Biochemist: Which surface does this nanobody cover on its target, prefoldin subunit 4 from Sarcocystidae?

The target sequence is: MDVDVTEEAQKRICRFSSLNHTFVDLESRIEKLSDDIRTLRDAQEEVMIAINPEDVMLKVGECFAAVDTETAEEVLERQLAEKQKLLGDCKEQLEATKTEMTELKAKLYGEFGDRINLDK

The starting nanobody is: QVQLVESGGGLVQAGGSLRLSCAASRRSLNNYAVAWFRQAPGKEREFVAKIIVLLEGITYGDSVKGRFTISRDKGKNTVYLQMDSLKPEDTAVYYCAAEDLLAALRGSEDYDYWGQGTQVTVSS

Predicted starting complex, target first:
């Protein structure tokens, strides 16, 4: 059975492919942000139990700076809040991406169901 | 042109398991349907399993249904064939093959790109 692939179907396939790329990128970014947040929380714990409060090494970008405990706590809290907001934004975008991909997949399966046999 | 390389073949006892990999280069497998075929000496090539990679539409041959699982890695350009409950009758050279996604949706079963094959031997 020949099934003509319409221009509309080809556009949906292209859009789905683009969204799949976005989905994979977002998953990678979410994983990295989650790791960053874990590292920042570990650093907060180290600052909280520091034996020498005037000798705390804080990572700033690619460098380290010696700061007092209060400054370290303020910097870490700001960095954590920043990462948490980015993580939330990425998760929202991932859910929107999933939703559109699900909608496109349903339309494509409706059109090509006989050609895309799914074993149960 | 997509290039395909199979790996994961070997010798295994009946009832055992193997996982075959079909790694692709030069092109994204999202634009293809990928199938596994096998050929034992003196026999015709037999369809094993197929995945329309982007949509993850899957079909199995009757002789392997329930025992083999085809899948893809979302982050890699690779298709897998997990072979469980292997029987001596599964002994063959296994090939992965690919055809253009749009051709597959039109009903083509003409696979244009083939790997070199990997030997699977199931002992009694």
């Amino acid at each position: 059975m020949d099934v003509d692939v319409t221009e509309e179907a080809q556009k949906r396939i292209c859009r789905f492919s683009s969204l799949n790329h976005t989905f994979v990128d977002l998953e990678s970014r979410i994983e990295k942000l989650s790791d960053d947040i874990r590292t920042l929380r570990d650093a907060q714990e180290e600052v909280m139990i520091a034996i020498n409060p005037e000798d705390v090494m804080l990572k700033v970008g690619e460098c380290f700076a010696a700061v007092d405990t209060e400054t370290a706590e303020e910097v870490l809290e700001r960095q954590l809040a920043e990462k948490q907001k980015l993580l939330g934004d990425c998760k929202e975008q991932l859910e929107a991406t999933k939703t559109e991909m699900t909608e496109l997949k349903a339309k494509l399966y409706g059109e090509f169901g006989d050609r895309i046999n799914l074993d149960k | 042109q997509v290039q395909l390389v199979e790996s994961g073949g070997g010798l295994v006892q009946a009832g055992g398991s193997l996982r075959l990999s079909c790694a692709a280069s030069r092109r994204s497998l999202n634009n293809y349907a990928v199938a596994w075929f096998r050929q034992a000496p003196g026999k015709e090539r037999e369809f094993v399993a197929k995945i329309i990679v982007l949509l993850e539409g899957i079909t199995y041959g009757d002789s392997v249904k329930g025992r083999f699982t085809i899948s893809r890695d979302k982050g890699k350009n690779t298709v897998y064939l997990q072979m469980d409950s292997l029987k001596p009758e599964d002994t063959a050279v296994y090939y992965c093959a690919a055809e253009d996604l749009l051709a597959a949706l039109r009903g083509s079963e003409d696979y244009d790109y083939w790997g070199q094959g990997t030997q699977v031997t199931v002992s009694s």

Structural biologist: It covers helical stretches from both ends of the target chain, plus the loop at the C-terminus, mainly using CDR2 and CDR3. The structures and binding changes we discuss are all computed, not measured. Numbering runs sequentially along each chain, with no antibody scheme.

Biochemist: Is the nanobody's L54I mutant a stronger or weaker binder than the starting sequence?

Structural biologist: Weaker, by prediction. L54 in CDR2 rests against the target's helical F16, S17 and N20, while the mutant has no reliable placement. Isoleucine branches closer to the backbone, which may fit this surface poorly. We keep only improvements, so the parent sequence stays unchanged.

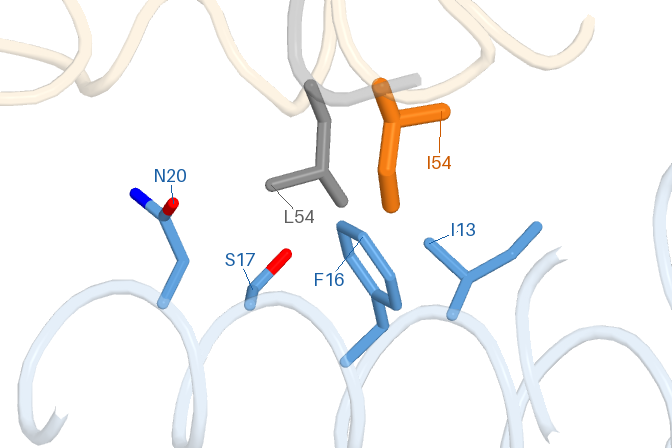
L54I beside target F16, S17 and N20, with the old side chain gray, the new one orange and target residues blue. These views use one predicted model apiece and draw its polar contacts as dashes; the text goes by what most predictions agree on, which may be fewer bonds.

Biochemist: Does L102Y bind more tightly than the parent sequence?

Structural biologist: Yes, it is predicted to, and it is carried forward. In CDR3, leucine contacts target Q10, whereas tyrosine also reaches V5 and I13. The larger ring plausibly buries more of that nonpolar patch.

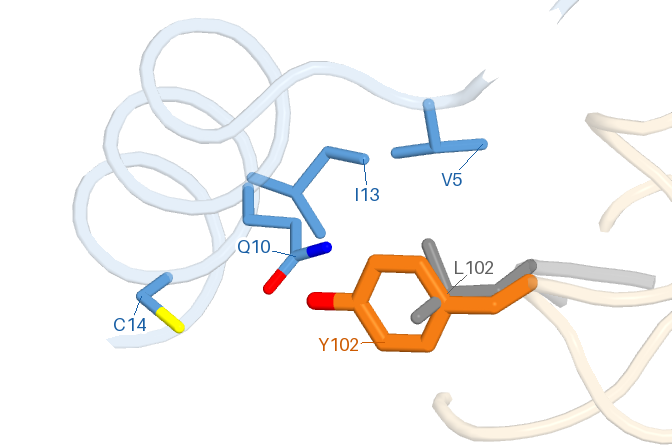
L102Y beside target V5, Q10, I13 and C14.

Biochemist: What would you expect T59Y to do to binding, if anything?

Structural biologist: Probably weaken it greatly. T59 in CDR2 has no consistent target contact, and the mutant has no dependable bound structure. With no contact at that position to lose, the cause is unclear.

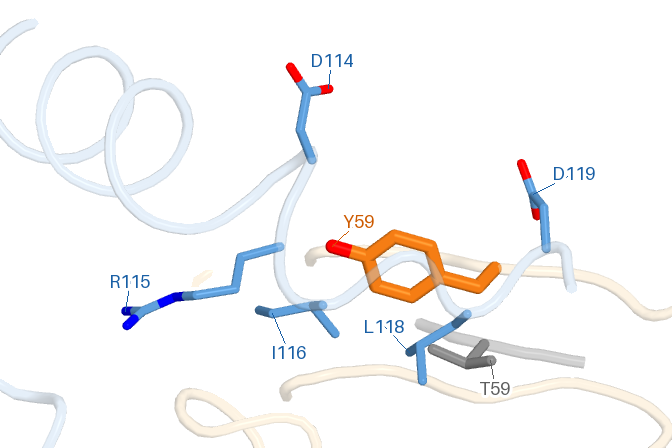
T59Y beside target R115, I116, L118 and D119.

Biochemist: Is L54T stronger or weaker than the parent sequence?

Structural biologist: Much weaker in the prediction. Leucine covers target F16, S17 and N20, but the mutant cannot be placed with confidence. Threonine is smaller and more polar, and likely covers that helix poorly.

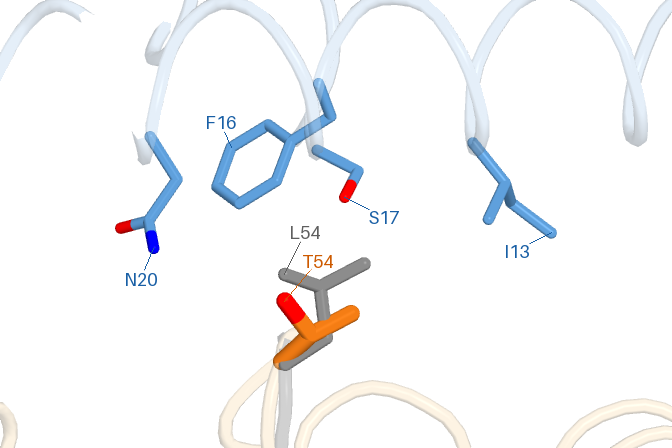
L54T laid onto the parent's pose, beside target F16, S17 and N20.

Biochemist: Does N30Y/L105H bind more tightly?

Structural biologist: No, it is modelled as binding far less tightly. N30 in CDR1 only grazes target N20, while L105 in CDR3 sits against target I13 and F112 and makes a backbone hydrogen bond to R115. No convincing complex emerges. Histidine may be too polar there, but I cannot separate the mutations' effects.

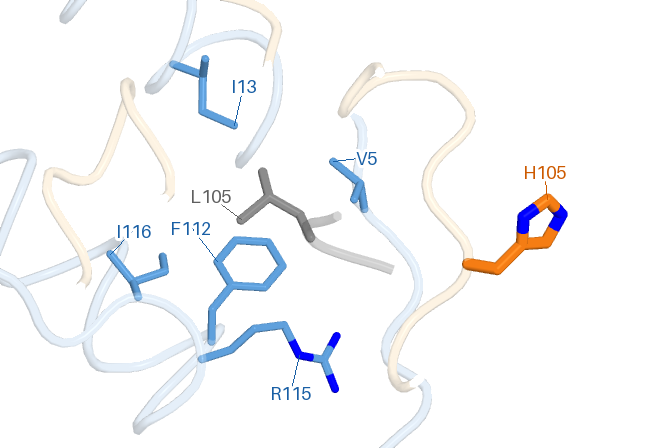
L105H in the double mutant, laid onto the parent's pose, beside target I13, F112 and R115.

Biochemist: What do you expect from I52V?

Structural biologist: Probably no change in binding, so the parent sequence keeps isoleucine. Both side chains at this CDR2 position touch target I116, suggesting that the extra carbon is dispensable.

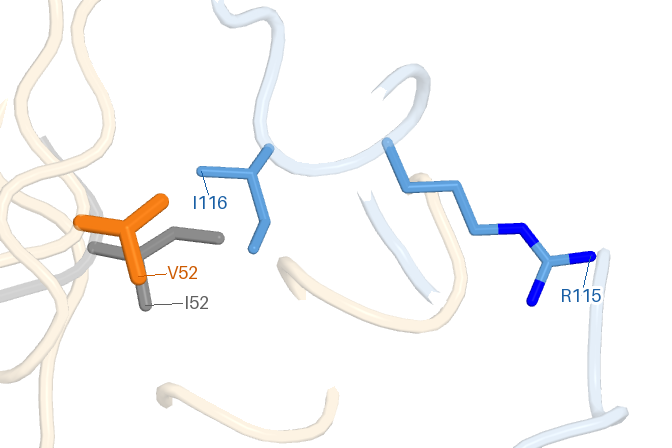
I52V beside target R115 and I116.

Biochemist: Is I52Y a stronger or weaker binder?

Structural biologist: Far weaker, by prediction. Isoleucine's contact with target I116 gives way to an uncertain placement. Since valine is tolerated, I suspect the space suits a compact aliphatic group and cannot hold a ring.

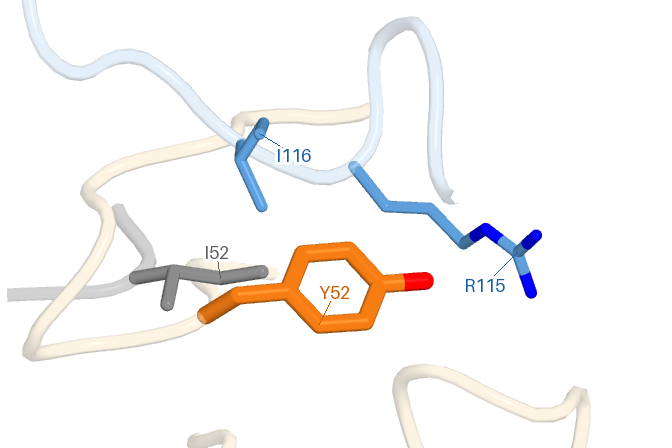
I52Y beside target R115 and I116.

Biochemist: Does L55I hold the target more tightly?

Structural biologist: No, computed binding is much weaker. L55 in CDR2 nestles among target F16, L108 and I116, and the mutant finds no reliable fit. Both side chains are hydrophobic and equal in size, so shape probably matters.

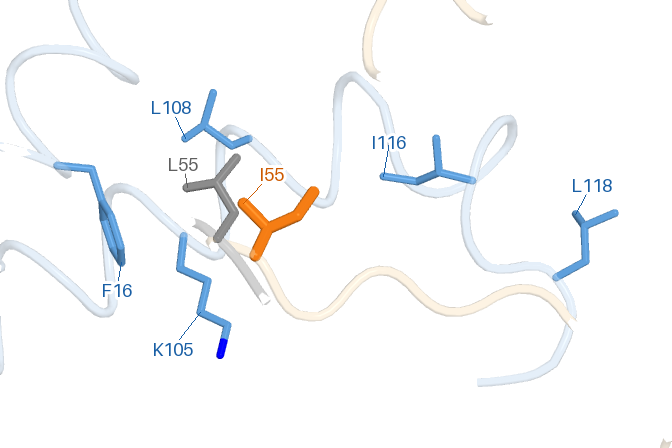
L55I beside target F16, K105, L108 and I116.

Biochemist: What would G57F/T59Y do to binding?

Structural biologist: Probably strengthen it, and this becomes the parent sequence. G57 in CDR2 only brushes target I116, N117 and L118, whereas F57 lies against the helical K105, L108 and Y109. Y59, unlike threonine, contacts target I116 and hydrogen-bonds to the backbone of G113. The nanobody shifts: its framework F47 gains target L118, its L55 loses target I116, and its L105 loses the bond to target R115. Since T59Y alone fares badly, F57 may permit an arrangement that accommodates the tyrosine.

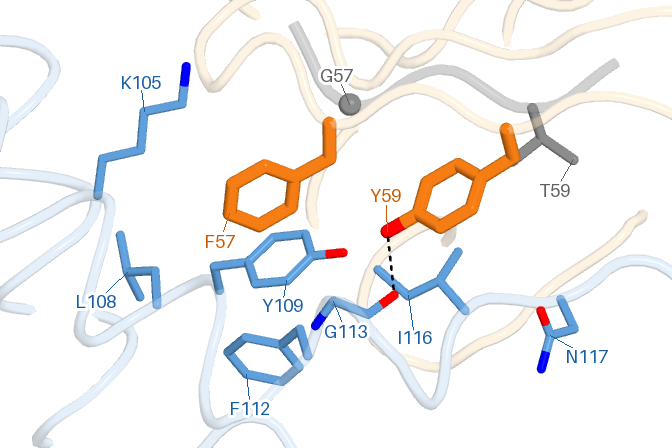
G57F/T59Y beside target K105, L108, Y109, G113 and I116.

Biochemist: Is L55Q stronger or weaker than this parent sequence?

Structural biologist: It is predicted to be far weaker. Leucine touches target F16 and L108, with a backbone hydrogen bond to K105, while the mutant's position is unresolved. Burying a polar amide among those hydrophobic residues is likely costly.

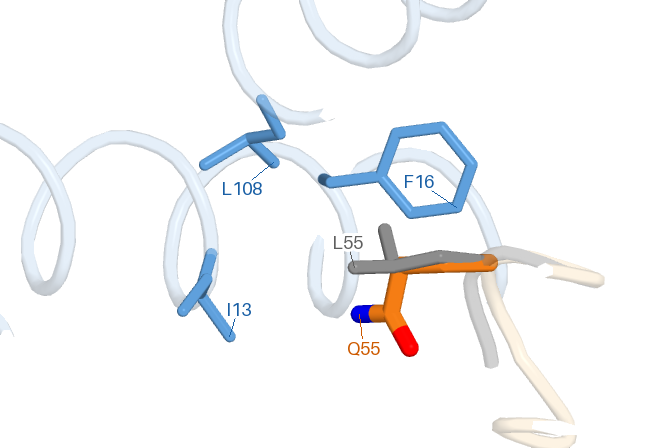
L55Q laid onto the parent's pose, beside target I13, F16 and L108.

Biochemist: Does Y111F bind more tightly?

Structural biologist: No, about as tightly in the prediction, so it is not kept. This CDR3 tyrosine skims target L118. Phenylalanine makes fuller contact there, apparently without net benefit.

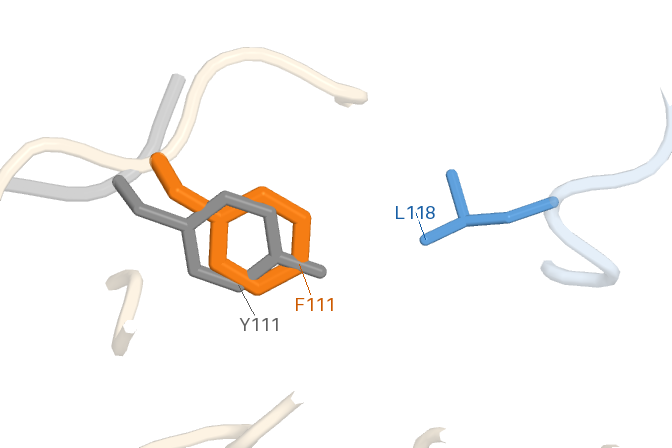
Y111F beside target L118.

Biochemist: What do you expect L54Y/Y102F to do?

Structural biologist: Probably weaken binding sharply. In the parent sequence, L54 meets target F16, S17 and N20, and Y102 meets target V5, Q10 and I13. The mutant has no trustworthy pose. Given the earlier sensitivity of position 54, I suspect crowding there, but Y102F is never tested alone.

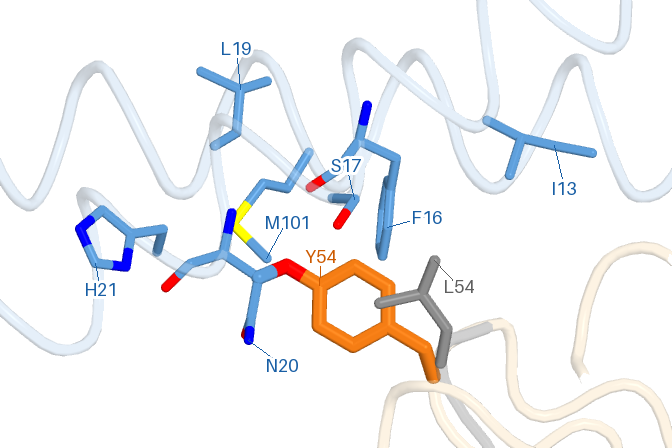
L54Y in the double mutant, beside target F16, S17 and N20.

Biochemist: Is L54W/F57R stronger or weaker?

Structural biologist: Much weaker, as modelled, with no settled placement. Tryptophan may be too bulky for leucine's spot by target F16, and arginine puts a positive charge where the ring meets target K105, L108 and Y109. Either or both could be responsible.

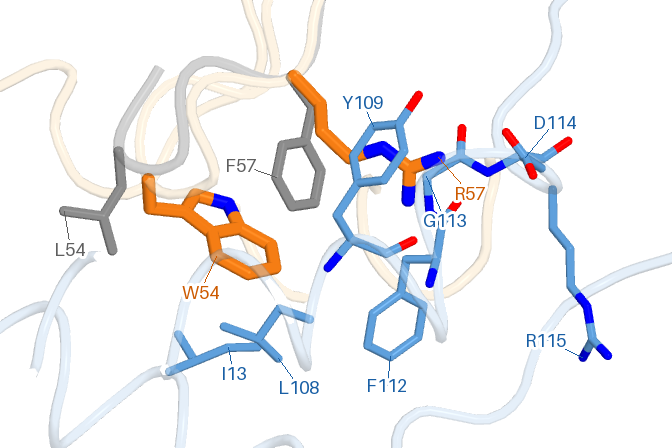
L54W/F57R laid onto the parent's pose, beside target I13, L108, Y109 and F112.

Biochemist: Does the reversion Y102L bind more tightly than the parent sequence?

Structural biologist: No, predicted binding is about level, and tyrosine stays. Its contacts with target V5, Q10 and I13 shrink to light touches on V5 and I13. The contacts do not explain why tyrosine's earlier advantage disappears in this background.

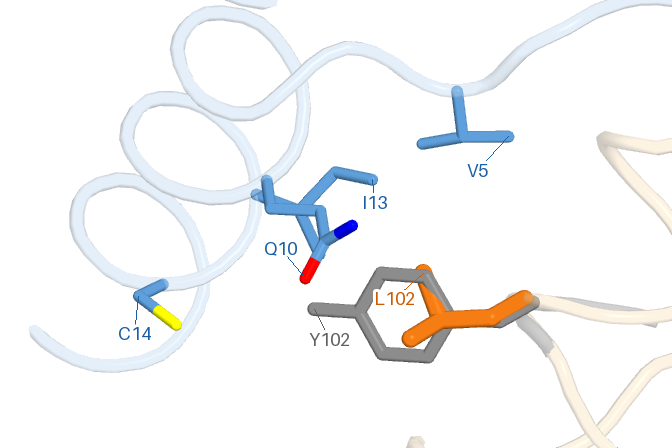
Y102L beside target V5, Q10, I13 and C14.

Biochemist: How would you expect E109T to affect binding?

Structural biologist: It probably strengthens it, and it joins the parent sequence. In CDR3, glutamate lies against target L118, whereas threonine contacts N117 and D119. The nanobody's K50 also gains a hydrogen bond to the backbone of target N117. Removing a negative charge near the acidic D119 may help that loop settle against the nanobody.

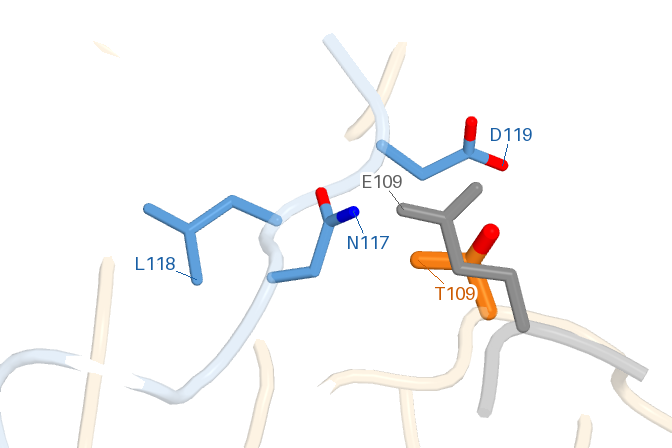
E109T beside target N117, L118 and D119.

Biochemist: Is the double reversion F57G/Y59T stronger or weaker?

Structural biologist: Far weaker, by prediction. F57 gives up target K105, L108 and Y109, and Y59 gives up target I116, L118 and the bond to G113. Both replacements merely graze target N117. The nanobody's F47 and K50 also lose their hold on the terminal loop, suggesting that the two rings together support the wider interface.

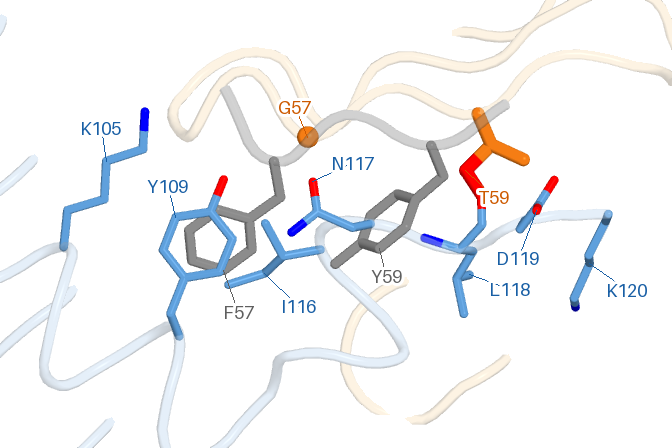
F57G/Y59T beside target K105, Y109, I116, N117 and L118.

Biochemist: Does F57G alone bind more tightly than the parent sequence?

Structural biologist: No, far less tightly in the prediction. Without the ring against target K105, L108 and Y109, no reliable complex emerges. This isolates F57 as important when Y59 is present, consistent with the earlier T59Y mutant.

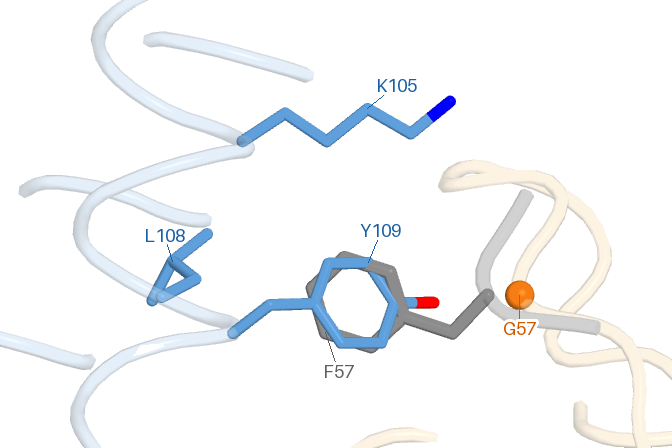
F57G beside target K105, L108 and Y109.

Biochemist: What would Y102Q do to binding, if anything?

Structural biologist: Probably weaken it greatly. Glutamine only skims target V5, Q10 and I13, where tyrosine sits closely, and the nanobody's framework K74 loses target F23. Leucine also makes light contact yet is tolerated, so hydrophobic character may matter more than the ring itself.

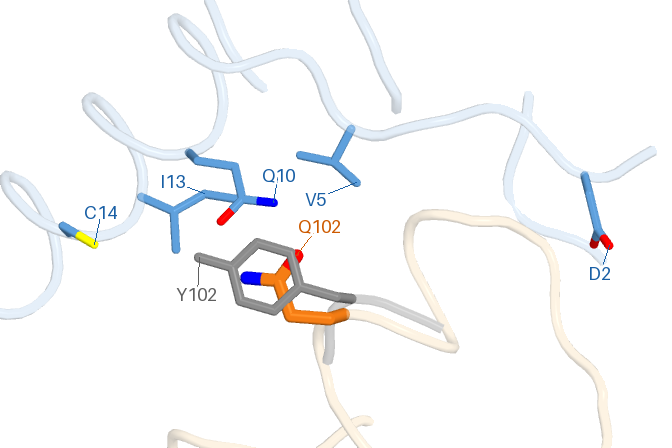
Y102Q beside target V5, Q10, I13 and C14.

Biochemist: Which design comes out best overall?

Structural biologist: G57F/T59Y/L102Y/E109T. Its predicted binding is far better than that of the starting nanobody, with moderate confidence in the modelled interface.

Its sequence is: QVQLVESGGGLVQAGGSLRLSCAASRRSLNNYAVAWFRQAPGKEREFVAKIIVLLEFIYYGDSVKGRFTISRDKGKNTVYLQMDSLKPEDTAVYYCAAEDLYAALRGSTDYDYWGQGTQVTVSS

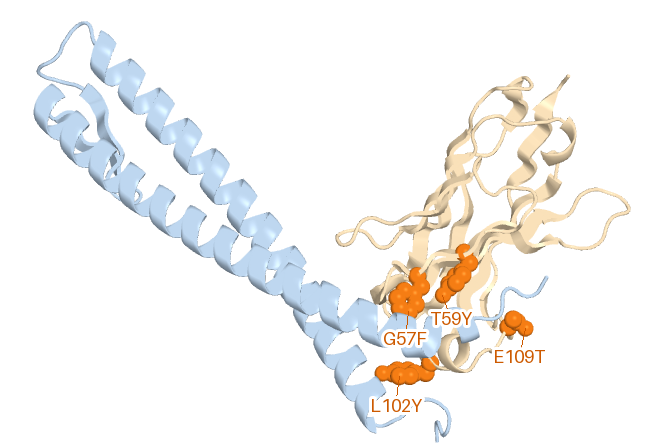
The whole final complex, with the target pale blue, the nanobody pale orange and the side chains of G57F/T59Y/L102Y/E109T as orange spheres.

Biochemist: So what does this target want from a binder?

Structural biologist: The predictions favor a closely fitted hydrophobic CDR2. That means leucines at 54 and 55 around target F16, isoleucine or valine at 52 against target I116, and phenylalanine at 57 against target K105, L108 and Y109. Alongside that phenylalanine, tyrosine at 59 reaches the backbone of target G113.

In CDR3, they favor tyrosine at 102 near target V5 and I13, with leucine comparable once F57 and Y59 are present, and neutral threonine over glutamate at 109 near target D119. Leucine at 105 remains against target F112, though its own importance is not isolated.

They argue against beta-branched or polar replacements at binder positions 54 and 55, tyrosine at 52, glutamine at 102, and glycine at 57 paired with tyrosine at 59.